Variants of an antibody Fv against a Sulfurimonas CZB domain-containing protein

The target was a CZB domain-containing protein from Sulfurimonas: MGIQNRLFTTLVKVDHILFKSNAYSTVLNEDASKEFPDHKHCRMGQWYLGIGQERFGNTTAFKKMDAPHATVHDSVAKNMVFVKEHSVLKADHPKIIVENFKKMEDASMELFKDLDRMIKEYDETR

The starting Fv, with heavy and light chains each numbered sequentially: VH: QVQLVQSGAEVKKPGASVKVSCKAFGYTSTRSDIHWVRQAPGQGLEWVGWILIDSSNTNYAQKFQGRVTMTRDTSISTAYMELSRLRSDDTAVYYCARQRAGYKYEIIWGQGTMVTVSS VL: DIQMTQSPSSVSASVGDRVTIACRASESVDDRLNWYQQRPGKAPQLLIYAADTLRSGVPSRFSGSGSGTDFTLTINSLQPEDFATYYCQQYLDDPYTFGGGTKLEIK

This is the structural model for those sequences.
Amino acid sequence: MGIQNRLFTTLVKVDHILFKSNAYSTVLNEDASKEFPDHKHCRMGQWYLGIGQERFGNTTAFKKMDAPHATVHDSVAKNMVFVKEHSVLKADHPKIIVENFKKMEDASMELFKDLDRMIKEYDETR
Amino acid sequence: QVQLVQSGAEVKKPGASVKVSCKAFGYTSTRSDIHWVRQAPGQGLEWVGWILIDSSNTNYAQKFQGRVTMTRDTSISTAYMELSRLRSDDTAVYYCARQRAGYKYEIIWGQGTMVTVSS
Amino acid sequence: DIQMTQSPSSVSASVGDRVTIACRASESVDDRLNWYQQRPGKAPQLLIYAADTLRSGVPSRFSGSGSGTDFTLTINSLQPEDFATYYCQQYLDDPYTFGGGTKLEIK
């Protein structure tokens, strides 16, 4: 029981580490063909709307994690506009891109903390 | 170039149901959300709910919970909203709006469907 | 539910004027705010997303600002085609509520 929950949170963290790595690579390579899902359509998002809600929906951390999860995906989507427009290096876009990735990283850290808090809260009430 | 075409106007009596269709023409990604928004005559916009096309997951505004059902048929690129136990204050134009997943700025609206509920 | 309050409910202005429309959320929505334009008899059209980002093809006389609970749509140098009703909408949390709208009439 406890190990399955920890393995799941590790899987979700790895998914988002890969998501971020792909986002950096896509911007560096200016690969306009890449698409990134919003937070409702990734594996964590589908879990959150389904089984995750059933199992953990009463924990405070579960409710709290949706905002940082959305911010990770939304920050990447903002940067993909510049990739799609072929404008990564124009005007002040490099500065904006760095700021969006910084927001993504801050949200990613908060999301990972909320995942750990969720498991802790769940274990303490069982 | 994607267009959303909705079914025609409907006149219903209180207590009946209505099913509005929203068909997409042109290339569409299966990773998209369909939002339903209504507007009573002379009133503002009111969000009804969404359906995720790829998974069929739905979420409805609380005031419609239990009366609204959103479905889709991917083989004909069509989403549906069914509203049951109609009452006169359900009289509104019902819009579908398609949002490409991960691209919040890519949103396309249907032309709207007038649903009139009168005795 | 997050309540969205728009002000003013209507405004009358002349071509060339600067118009400002306010939107206040009952709790923080971060930057998850859309601005829509709706012309009479037409579906709404997205102008601004993420509080301050213009959608491609929207004239630069439109601008958005704010975060948290207080947001502003500004139209600089009003044009005849800007006669419409404007709505804010939060998309942080379901239901994705709209403001009550601001009707802009060109005098």

Nothing here was measured; all structures and outcomes are computed predictions.

Trial 1 changed light aspartate 31 to leucine. The aspartate had formed salt bridges with target Lys78 and Lys103. The resulting Fv was predicted to bind more loosely than the starting design, which remained the current lead. The variant could not be placed reliably on the target, but leucine has no charge to offer two lysines, which probably explains the loss.

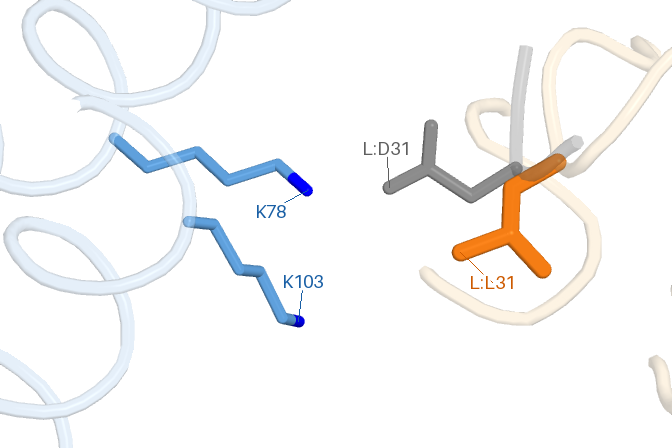
Light aspartate 31 to leucine, with the old side chain in gray, the new one in orange, and target Lys78 and Lys103 in blue. These views use one predicted model apiece and draw its polar contacts as dashes; the text follows the consensus of the predictions, so the two can differ.

Trial 2 changed heavy lysine 104, which had a salt bridge to target Asp74, to isoleucine. Compared with the current lead, this binder showed about the same predicted affinity, and it was not kept. The isoleucine made no lasting contact with the target, so the lost salt bridge had apparently been worth little.

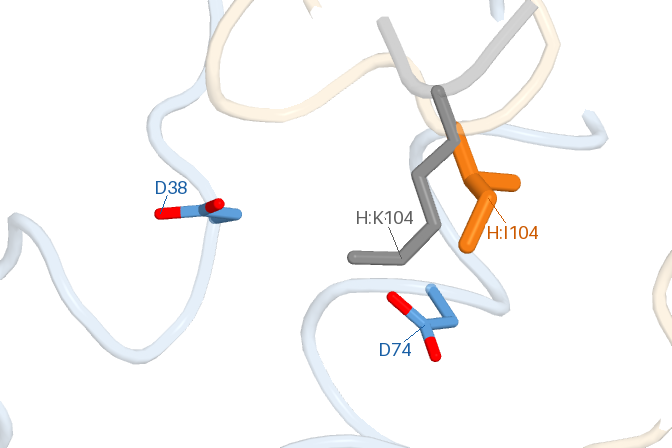
Heavy lysine 104 to isoleucine, with target Asp38 and Asp74.

Trial 3 changed light arginine 32 to isoleucine. The arginine had a hydrogen bond to target Thr71 and a salt bridge to target Asp74. Modelled with the target, the variant seemed a weaker binder than the current lead and was dropped. Its binding geometry was uncertain, though a hydrocarbon side chain could supply neither polar interaction, a plausible cause.

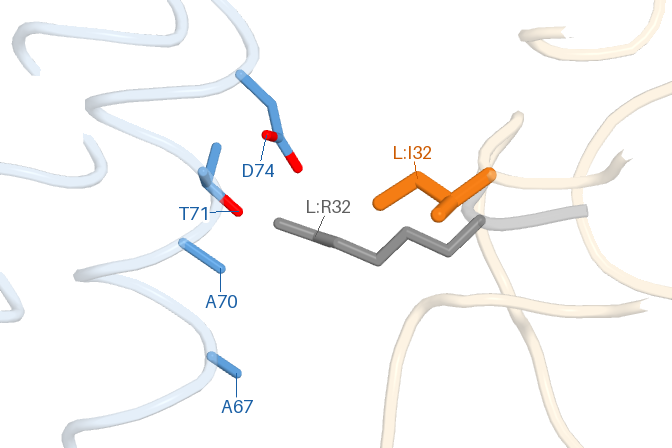
Light arginine 32 to isoleucine, with target Ala67, Ala70, Thr71 and Asp74.

Trial 4 changed heavy alanine 101, which rested against target His41, to serine. The result was a tighter predicted binder and became the current lead. The serine kept that contact and added hydrogen bonds to target Asp38, including its backbone. Elsewhere, heavy Asp54 gained a hydrogen bond to target His41, and heavy Arg100 no longer sat near the like charge of target Lys84. The hydroxyl probably helped by securing a target loop with very little added bulk.

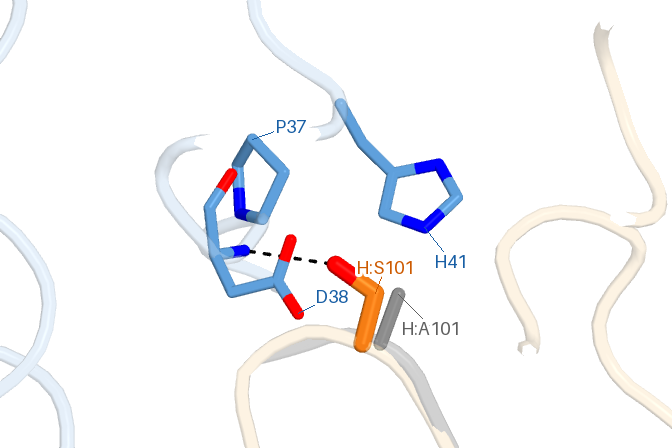
Heavy alanine 101 to serine, with target Pro37, Asp38 and His41.

Trial 5 changed heavy serine 32, which only grazed target His41, to threonine. Relative to the current lead, computed affinity was essentially unchanged, and the serine stayed. Threonine made the same marginal contact, while heavy Asp54 now packed against target His41. The extra methyl group seemed to have little within reach.

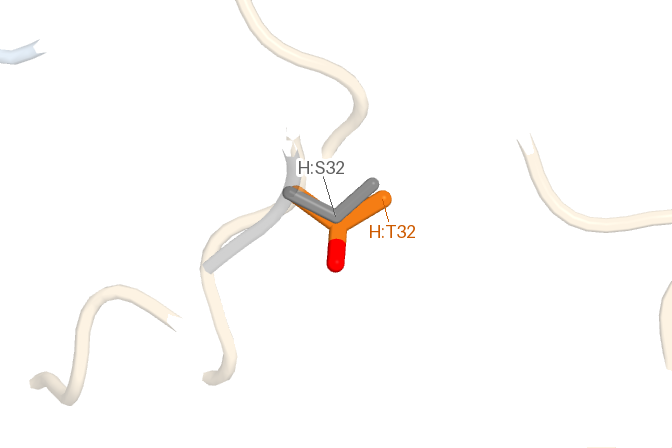
Heavy serine 32 to threonine, with no target residue near enough to be drawn.

Trial 6 changed heavy lysine 104, the salt-bridge partner of target Asp74, to serine. In the modelled complex, the variant seemed no different as a binder from the current lead and was set aside. Serine found no consistent partner on the target. This again suggested that the charge pair added little, as can happen when pairing only just repays the cost of shedding water.

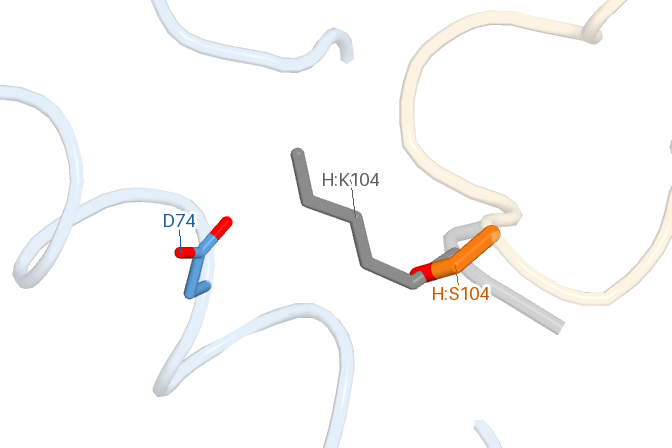
Heavy lysine 104 to serine, with target Asp74.

Trial 7 changed heavy lysine 104, still paired with target Asp74, to leucine. The resulting Fv was predicted to bind far more tightly than the current lead and replaced it. Leucine lay against target Asp74, Ala77 and Lys78, neighbours on one face of a helix. It probably covered the alanine and the carbon portions of the charged residues. Since isoleucine had brought no gain, albeit in an earlier background, shape seemed to matter as well as hydrophobicity: leucine branches farther from the backbone.

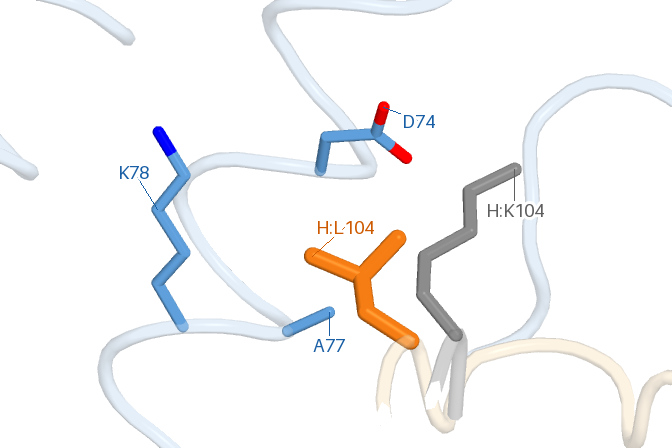
Heavy lysine 104 to leucine, with target Asp74, Ala77 and Lys78.

Trial 8 changed heavy serine 101 to lysine. In the current lead, the serine hydrogen-bonded to target Asp38 and His41 and sat against the histidine. By comparison, the binder carrying lysine showed a large loss of predicted affinity and was discarded. No dependable model of its contacts emerged. Although lysine could in principle pair with the aspartate, it was probably too long for this spot.

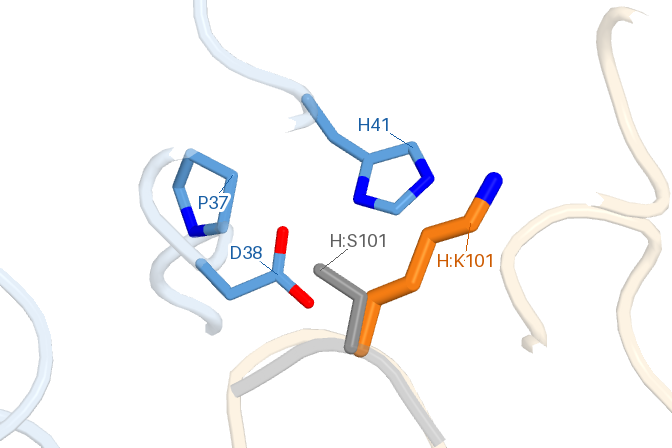
Heavy serine 101 to lysine, with target Pro37, Asp38 and His41.

Trial 9 changed light alanine 50, in faint contact with target Lys78, to aspartate. The modelled variant appeared to bind more weakly than the current lead, so the alanine stayed. The aspartate lay against target Lys78 without forming a salt bridge, and light Asp30 lost its bridge to target Lys103. Another acid near light Asp30 and Asp31 may have disturbed the existing arrangement of charges.

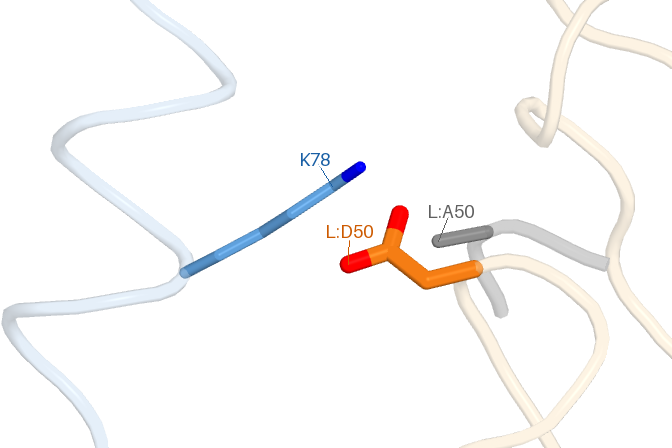
Light alanine 50 to aspartate, with target Lys78.

Trial 10 changed heavy tyrosine 103 to lysine. The tyrosine had packed against target Glu35 and Lys84 and hydrogen-bonded to both. This gave a looser predicted binder than the current lead, and it was not kept. The lysine lost those contacts and put a positive charge near target Lys84, while light Tyr96 lost its hydrogen bond to target Lys40. A neutral ring with a hydroxyl probably suited both opposite charges, whereas lysine would repel one.

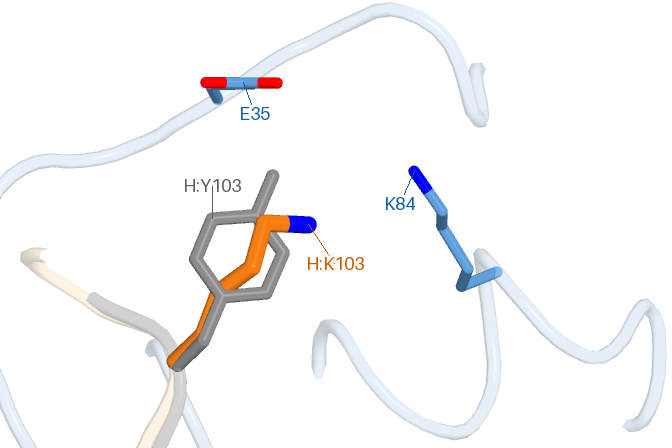
Heavy tyrosine 103 to lysine, with target Glu35 and Lys84.

Trial 11 changed heavy glycine 102 to threonine. The glycine had brushed target Phe36, Pro37, Asp38 and Ala77. Against the current lead, the variant showed a large drop in computed affinity and was rejected. Threonine pressed on target Phe36. Heavy Ser101 now packed against target Asp38 but lost its hydrogen bond to that backbone, and the links from light Asp30 to target Lys103 and light Tyr96 to target Lys40 disappeared. A side chain here probably pushed the Fv out of position.

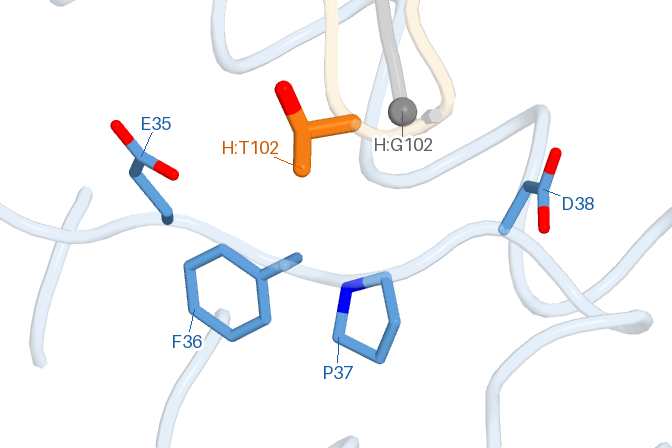
Heavy glycine 102 to threonine, with target Glu35, Phe36, Pro37 and Asp38.

Trial 12 changed heavy tyrosine 105, which leaned on target Val81, to arginine. Modelled in the complex, this variant seemed a weaker binder than the current lead and went no further. Arginine gave up the valine contact for a salt bridge with target Glu85. Covering a nonpolar side chain with a ring was apparently worth more than the new charge pair.

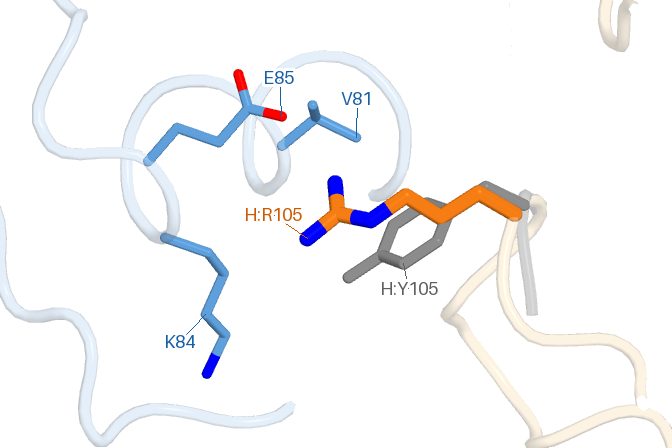
Heavy tyrosine 105 to arginine, with target Val81, Lys84 and Glu85.

Trial 13 changed heavy glycine 102, with its glancing contacts to target Phe36, Pro37, Asp38 and Ala77, to phenylalanine. The resulting Fv was predicted to bind far more loosely than the current lead, and the glycine stayed. The ring met target Glu35, Phe36 and Pro37, but heavy Arg100 lost its salt bridge to target Glu35. Heavy Ser101 exchanged its earlier hydrogen bonds to target Asp38 for one between the backbones. As with threonine, added bulk seemed to come at the neighbours' expense.

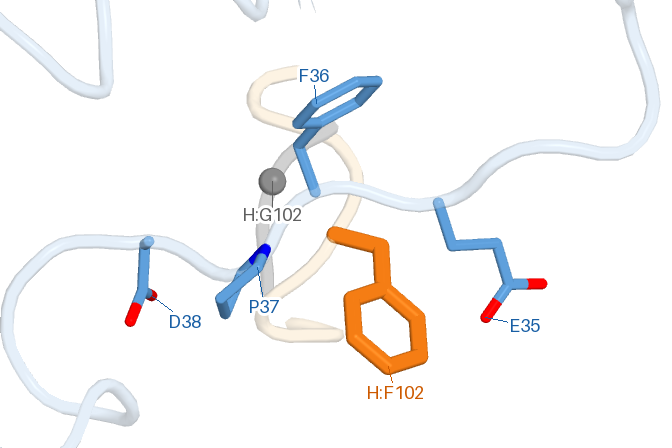
Heavy glycine 102 to phenylalanine, with target Glu35, Phe36, Pro37 and Asp38.

Trial 14 changed light leucine 92, which only just reached target Asp66 and Ala67, to histidine. Compared with the current lead, this binder showed a gain in predicted affinity, and the change was carried forward. The histidine merely skimmed target Ala67, so the contacts did not explain the gain.

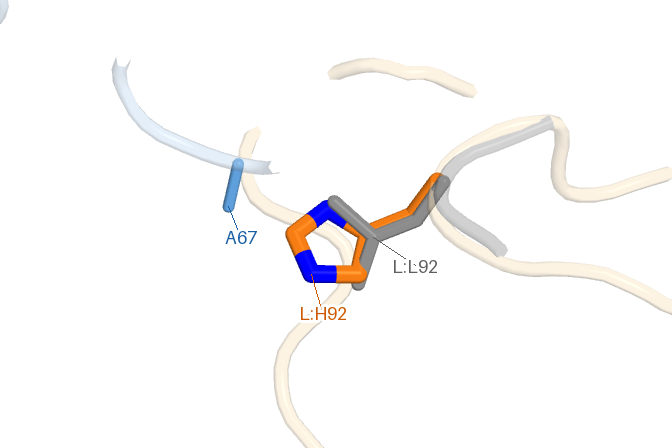
Light leucine 92 to histidine, with target Ala67.

Trial 15 changed light aspartate 31, which bridged target Lys78 and Lys103, to serine. As modelled, the variant seemed a weaker binder than the current lead and was not adopted. Serine held no stable target contact. Light Asp30 also lost its salt bridge to target Lys103, and heavy Leu104 its packing against target Lys78. With both leucine and serine faring worse here, the negative charge was probably what mattered, perhaps partly by holding the lysines in place for other contacts.

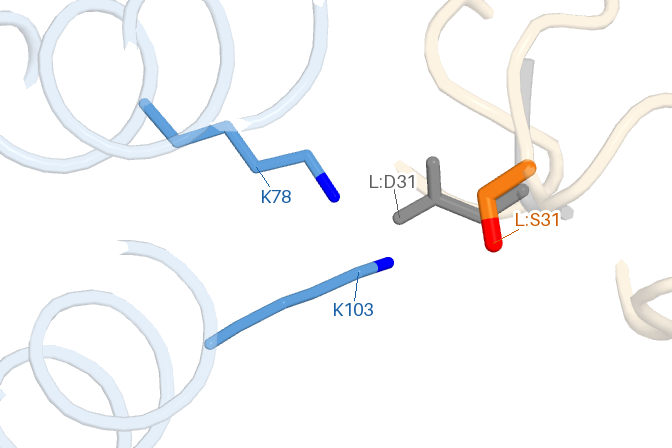
Light aspartate 31 to serine, with target Lys78 and Lys103.

Trial 16 changed heavy serine 101 to tryptophan. The serine had hydrogen-bonded to target Asp38, backbone included, and rested on target His41. The result was a far looser predicted binder than the current lead and was dropped. Tryptophan packed against both residues and hydrogen-bonded to the histidine instead of the aspartate. Heavy Leu104 shifted from target Ala77 to Asp74, and light His92 settled against target Ala67, while heavy Leu52 and Asn57 lost their packing with target Lys40 and Leu49, respectively. Like lysine, tryptophan was probably too large to fit without disturbing the interface.

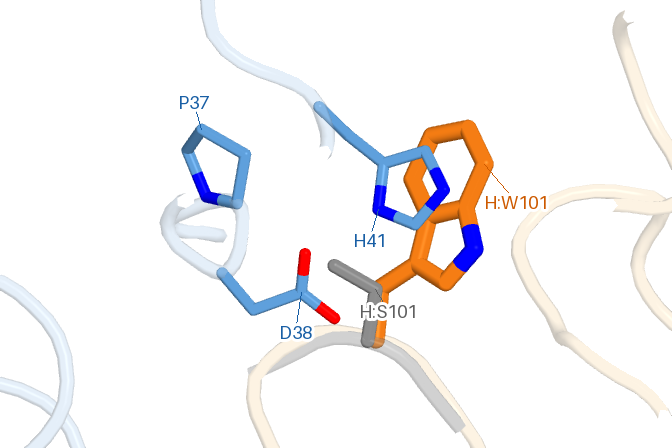
Heavy serine 101 to tryptophan, with target Pro37, Asp38 and His41.

The best design overall combined heavy alanine 101 to serine, heavy lysine 104 to leucine and light leucine 92 to histidine. It was predicted to bind far better than the starting design, and its interface was modelled with confidence.

Its sequence was: VH: QVQLVQSGAEVKKPGASVKVSCKAFGYTSTRSDIHWVRQAPGQGLEWVGWILIDSSNTNYAQKFQGRVTMTRDTSISTAYMELSRLRSDDTAVYYCARQRSGYLYEIIWGQGTMVTVSS VL: DIQMTQSPSSVSASVGDRVTIACRASESVDDRLNWYQQRPGKAPQLLIYAADTLRSGVPSRFSGSGSGTDFTLTINSLQPEDFATYYCQQYHDDPYTFGGGTKLEIK

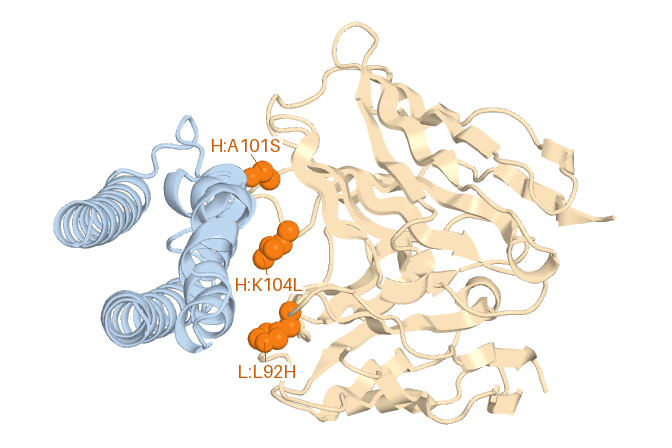
The whole final complex, with the target in pale blue, the binder in pale orange and the side chains that differ from the start as orange spheres.

The predictions favored a closely fitted third heavy-chain binding loop. They preferred a small hydrogen-bonding serine at heavy 101, facing target Asp38 and His41, and glycine at heavy 102, beside the target loop. Tyrosine suited heavy 103, between target Glu35 and Lys84. Along the target helix they favored nonpolar packing, with leucine at heavy 104 against target Ala77 and Lys78, and tyrosine at heavy 105 over target Val81.

On the light chain, they favored aspartate at 31 for target Lys78 and Lys103, and arginine at 32, which still hydrogen-bonded to target Thr71 in the final model. Histidine was preferred to leucine at light 92 for no evident structural reason. Other contacts in that model, not tested directly, included heavy Arg100 with target Glu35, light Asp30 with target Lys103, and heavy Asp33, heavy Trp50 and light Tyr96 around target Lys40.

The predictions argued against large residues at heavy 101, side chains at heavy 102, positive charges in place of heavy Tyr103 or Tyr105, neutral replacements at light 31 or 32, and an extra acid at light 50. A new salt bridge or more packing did not help when it displaced contacts that already fitted.